Biochemist: How does a nanobody grip a surface that mixes aromatic and aliphatic side chains with charges and exposed backbone? The target is the PRC barrel domain of ribosome maturation factor RimM from Campylobacter concisus.

Target: KDEFFQFDIIGLKVVENGEILGIVEDIQDNFANSLLYIKTDEVLIAAGKPKNFYIPYLERFIESVNLDSGEILVKGARDI

Starting nanobody: EVQLVESGGGLVQAGGSLRLSCVASGITIANNEMAWYRQPPGNERDWVATILEDFIAYADSVKGRFTVSRDNAKNTLYLQMNSLEPEDTATYYCWDHKYNIWGQGTLVTVSS

Structural biologist: Every structure here is predicted, and every effect on binding comes from a computed score rather than a measurement. Numbering runs sequentially along each chain.

Biochemist: The first trial is E33F, in CDR1. Our Glu33 packs on the target's Tyr54 and hydrogen-bonds to its backbone, and also shares a backbone hydrogen bond with target Ile80.

Structural biologist: It scores about level with the start, which remains the working design. The pose shifts, and Phe33 rests on the target's Phe53 and Ile55. New CDR2 contacts with target Arg60 and Phe61 may offset the lost hydrogen bonds.

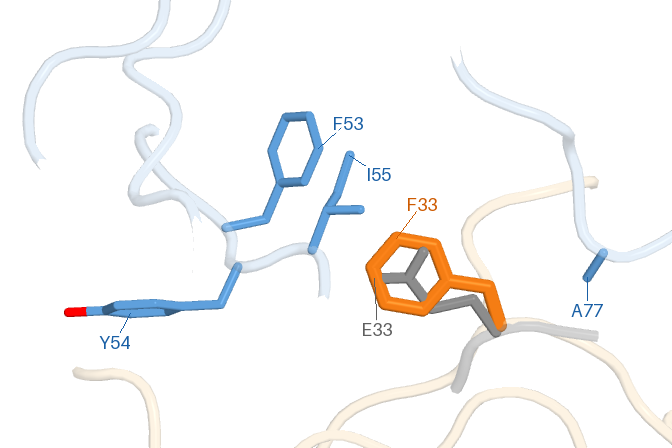
E33F near target Phe53, Tyr54 and Ile55, with the old binder laid onto the new pose (old side chain gray, new orange, target residues blue). Each close-up shows one of several predicted models, with close polar atoms joined by dashes; the discussion ignores those that don't recur across predictions.

Biochemist: What about E53P, in CDR2? Our Glu53 forms a salt bridge with the target's Arg60.

Structural biologist: That scores below the working design, with no reliable placement. Proline cannot pair with arginine and may also strain the loop.

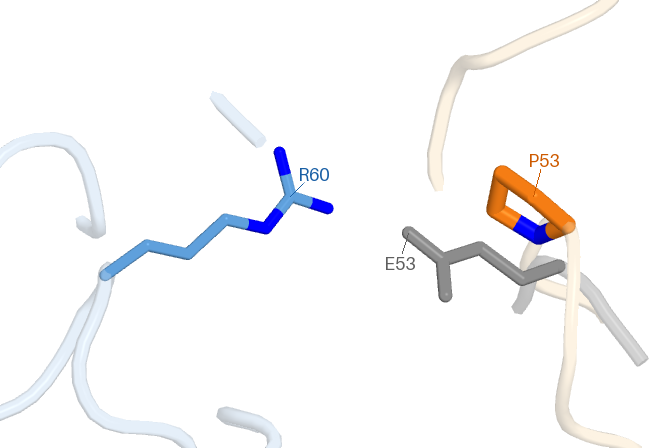
E53P with target Arg60.

Biochemist: Take L52I and I56L together, both in CDR2. Leu52 packs on the target's Pro56 and Ile80, while Ile56 has no steady partner.

Structural biologist: The pair scores above the start and becomes the working design. Ile52 lies against target Tyr54 and Pro56, and Leu56 grazes target Asn33. A branched side chain may fit that patch better, but neither mutation can be credited alone.

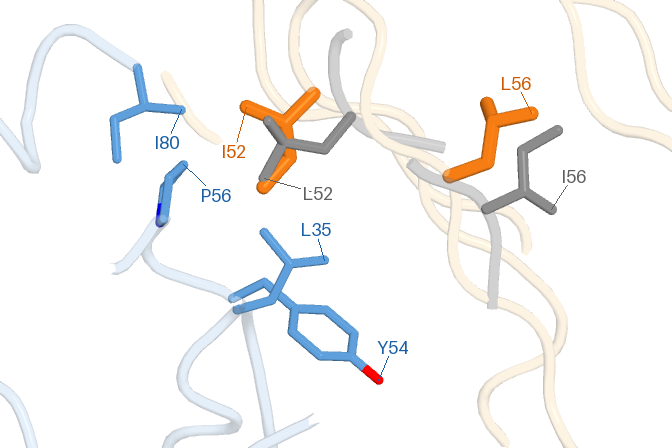
L52I and I56L with target Leu35, Tyr54, Pro56 and Ile80.

Biochemist: And I52S, replacing the isoleucine that lies on the target's Tyr54 and Pro56?

Structural biologist: It falls far below the working design, and no dependable pose emerges. Serine is probably too small and polar to cover those rings.

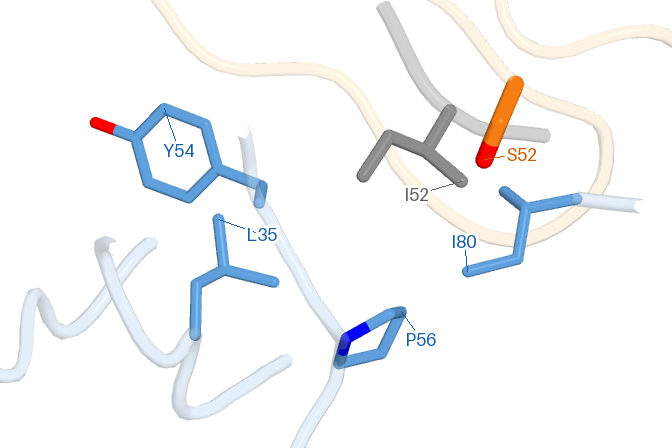
I52S with target Leu35, Tyr54, Pro56 and Ile80.

Biochemist: How does E33F fare on this background? Glu33 bonds to the backbone of target Tyr54 and packs on that residue and Ile80.

Structural biologist: This time it scores below the working design. The ring only brushes the target, and our Thr50 and Ala57 lose Tyr54. Apparently too little replaces the hydrogen bond, so an even trade need not carry over between backgrounds.

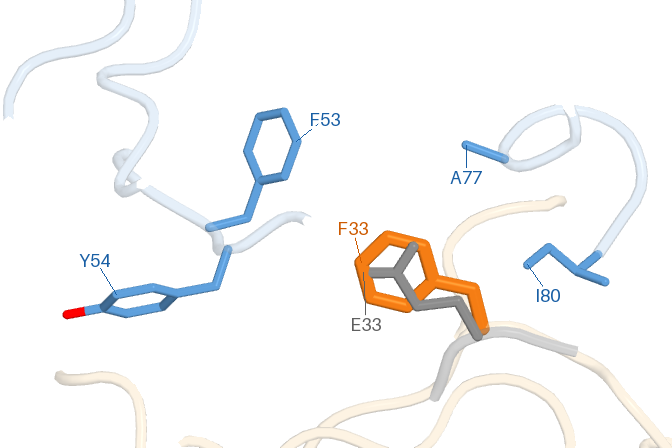
E33F near target Phe53, Tyr54, Ala77 and Ile80, with the old binder laid onto the new pose.

Biochemist: What of E33R, at that same glutamate beside the target's Tyr54 and Ile80?

Structural biologist: Its score is far below the working design's, and the binding mode is uncertain. Glutamate presumably accepts a hydrogen bond from a backbone NH, which arginine's side chain cannot do.

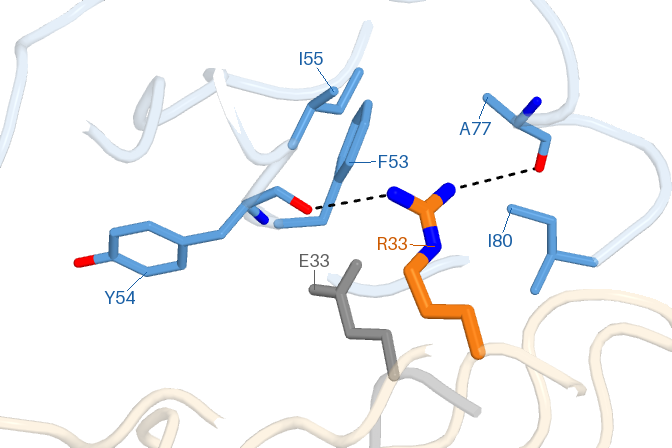
E33R with target Phe53, Tyr54, Ile55 and Ile80.

Biochemist: And E33W, again replacing the side chain bonded to target Tyr54?

Structural biologist: Far below the working design. Tryptophan packs on the target's Phe53, Ile55, Ala77 and Ile80, but the hydrogen bond goes, and our Thr50 and Ala57 come off Tyr54. Its bulk seems to disturb the neighbors.

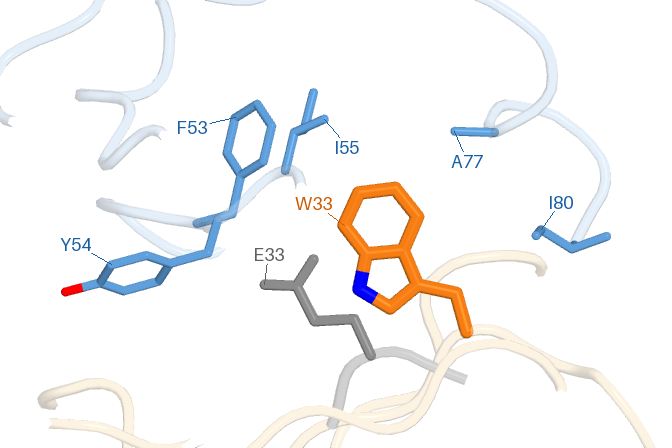
E33W with target Phe53, Tyr54, Ile55, Ala77 and Ile80.

Biochemist: In CDR3, there is K98D. Our Lys98 packs against the target's Asp79.

Structural biologist: The mutant scores far below the working design and cannot be placed with confidence. Putting one carboxylate beside another probably causes repulsion.

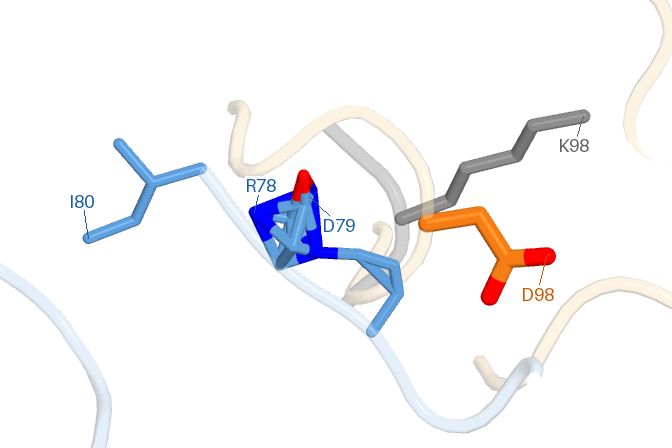
K98D with target Arg78, Asp79 and Ile80.

Biochemist: What does T50N do? Thr50, in CDR2, packs on the target's Tyr54.

Structural biologist: It comes in below the working design. Asparagine still touches Tyr54, and other contacts even appear, so the contacts don't explain the drop. Threonine's methyl group may suit the ring better.

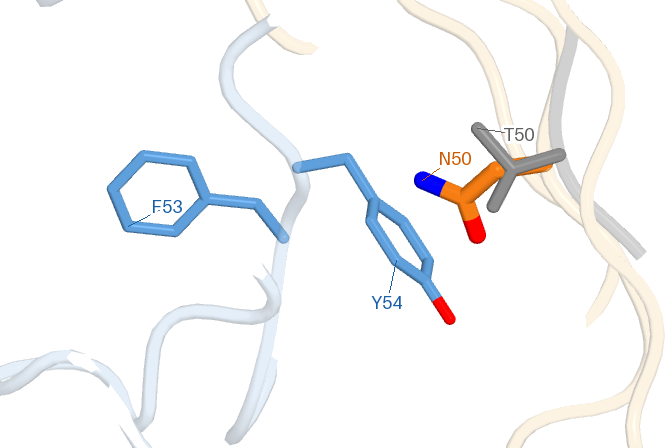
T50N with target Phe53 and Tyr54.

Biochemist: Consider H97Y, in CDR3. His97 hydrogen-bonds to the target's Lys49 and packs on its Phe53.

Structural biologist: The score drops below the working design's. Tyrosine keeps Phe53 and reaches target Ala77 and Arg78, but now bonds to Lys49 through its own backbone. Histidine's compact polar ring may serve the lysine better.

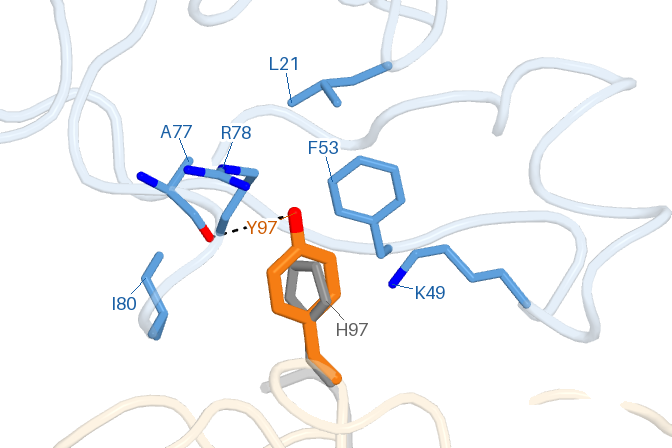
H97Y with target Lys49, Phe53, Ala77 and Arg78.

Biochemist: And F55M, in CDR2? Phe55 packs on the target's Asn33, Leu35 and Leu58.

Structural biologist: It scores far above the working design and takes its place. Methionine keeps those partners and adds target Pro56, while our Lys98 regains a backbone hydrogen bond with target Ile80. A flexible chain probably follows this surface better than a rigid ring.

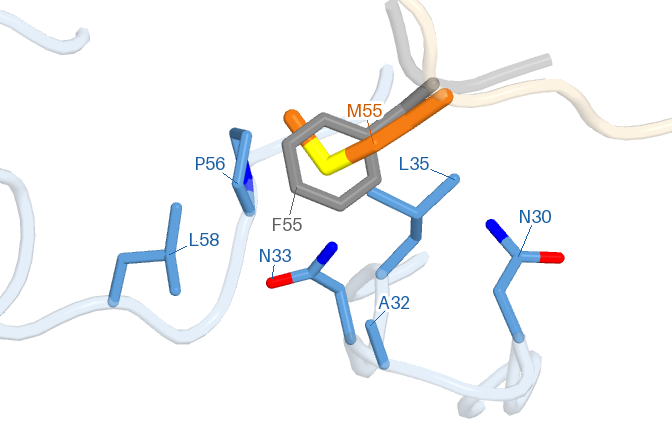
F55M with target Asn33, Leu35, Pro56 and Leu58.

Biochemist: Then N100W, in CDR3. Asn100 hydrogen-bonds to the backbone of target Ala47 and packs on Lys49.

Structural biologist: This scores above the Met55 design and becomes the working design. Tryptophan spans the target's Leu44, Ala47, Lys49, Arg78 and Asp79, and hydrogen-bonds to Asp79. That broad coverage likely outweighs the lost bonds to target Ala47 and, from our Trp102, to Gly48.

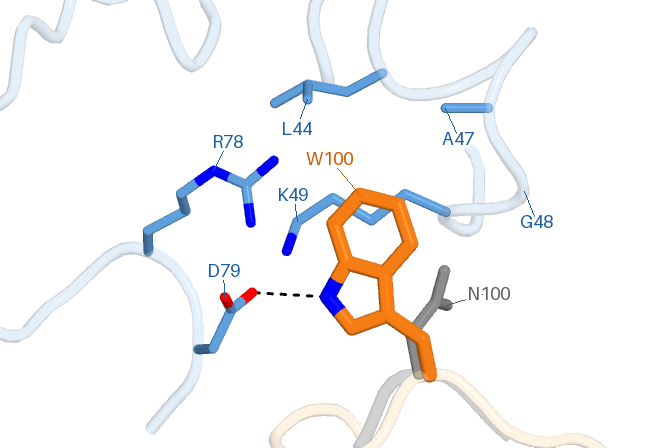
N100W with target Leu44, Ala47, Lys49, Arg78 and Asp79.

Biochemist: What about H97Q? His97 now packs on the target's Lys49, Phe53 and Asp79, and hydrogen-bonds to Lys49 and the Arg78 backbone.

Structural biologist: It lands far below the working design. Glutamine keeps only Phe53, and our Glu33 and Lys98 lose contacts with target Ile80. Histidine seems to supply a shape and bonding geometry that neither replacement matches.

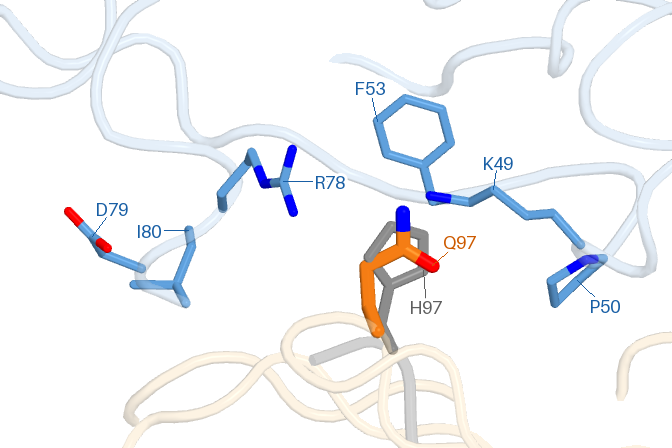
H97Q with target Lys49, Phe53, Arg78 and Asp79.

Biochemist: And E33I? Glu33 packs on the target's Tyr54 and Ile80 and bonds to both backbones.

Structural biologist: That scores far below the working design. The pose moves, Ile33 meets target Phe61 instead, and our framework Tyr37 loses contacts with target Asn52. The glutamate probably helps hold the nanobody in register.

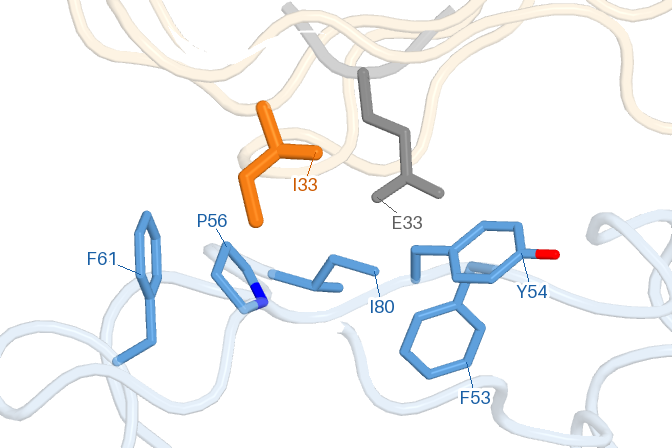
E33I with target Tyr54, Phe61 and Ile80.

Biochemist: Take E33F with W100D. Glu33 holds the target's Tyr54 and Ile80, while Trp100 covers the patch around Leu44 and Lys49 and bonds to Asp79.

Structural biologist: Together they score far below the working design, with no trustworthy pose. Both probable anchors are gone, and Asp100 may repel target Asp79, but this trial cannot divide the blame.

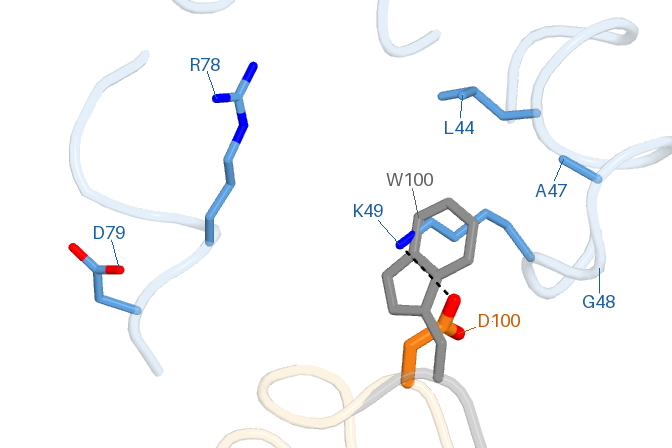
W100D with target Leu44, Ala47, Lys49, Arg78 and Asp79.

Biochemist: What about K98Y? Our Lys98 packs on the target's Ile80, and their backbones share a hydrogen bond.

Structural biologist: It scores far below the working design. Tyrosine only skims target Arg78, Asp79 and Ile80, the backbone bond disappears, and our Trp100 loses Ala47 and Asp79. A slender, positive side chain seems better suited beside this acidic stretch.

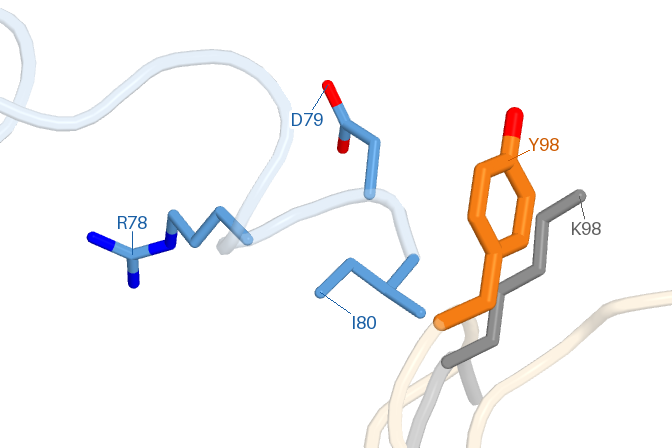
K98Y with target Arg78, Asp79 and Ile80.

Biochemist: Which design is best overall?

Structural biologist: The one carrying L52I, F55M, I56L and N100W. It scores far above the start, with a confidently predicted interface.

Final nanobody: EVQLVESGGGLVQAGGSLRLSCVASGITIANNEMAWYRQPPGNERDWVATIIEDMLAYADSVKGRFTVSRDNAKNTLYLQMNSLEPEDTATYYCWDHKYWIWGQGTLVTVSS

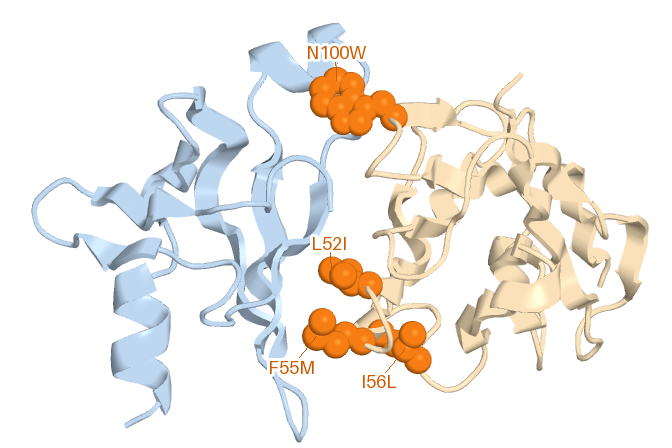
The final complex, with the target pale blue, the binder pale orange and the side chains that differ from the start as orange spheres.

Biochemist: So what does this target want from a binder?

Structural biologist: The predictions favor nonpolar cover for the target's Leu35, Tyr54 and Pro56, supplied by our Thr50, branched Ile52 and flexible Met55. They favor exact polar partners too: Glu33 for the target's Tyr54 backbone, Glu53 for its Arg60, and His97 for its Lys49 and Arg78 backbone. Near target Asp79 and Ile80 they prefer lysine at our position 98 and a broad ring with a hydrogen-bond donor, tryptophan, at 100. Our framework Tyr37, Glu44, Trp47 and Trp102 engage the target's Pro50 to Tyr54 stretch, though no trial varies them.

They disfavor hydrophobic or positive replacements at our position 33, more polar ones at 50 and 52, proline at 53, tyrosine or glutamine at 97, and an acid or bulky ring at 98.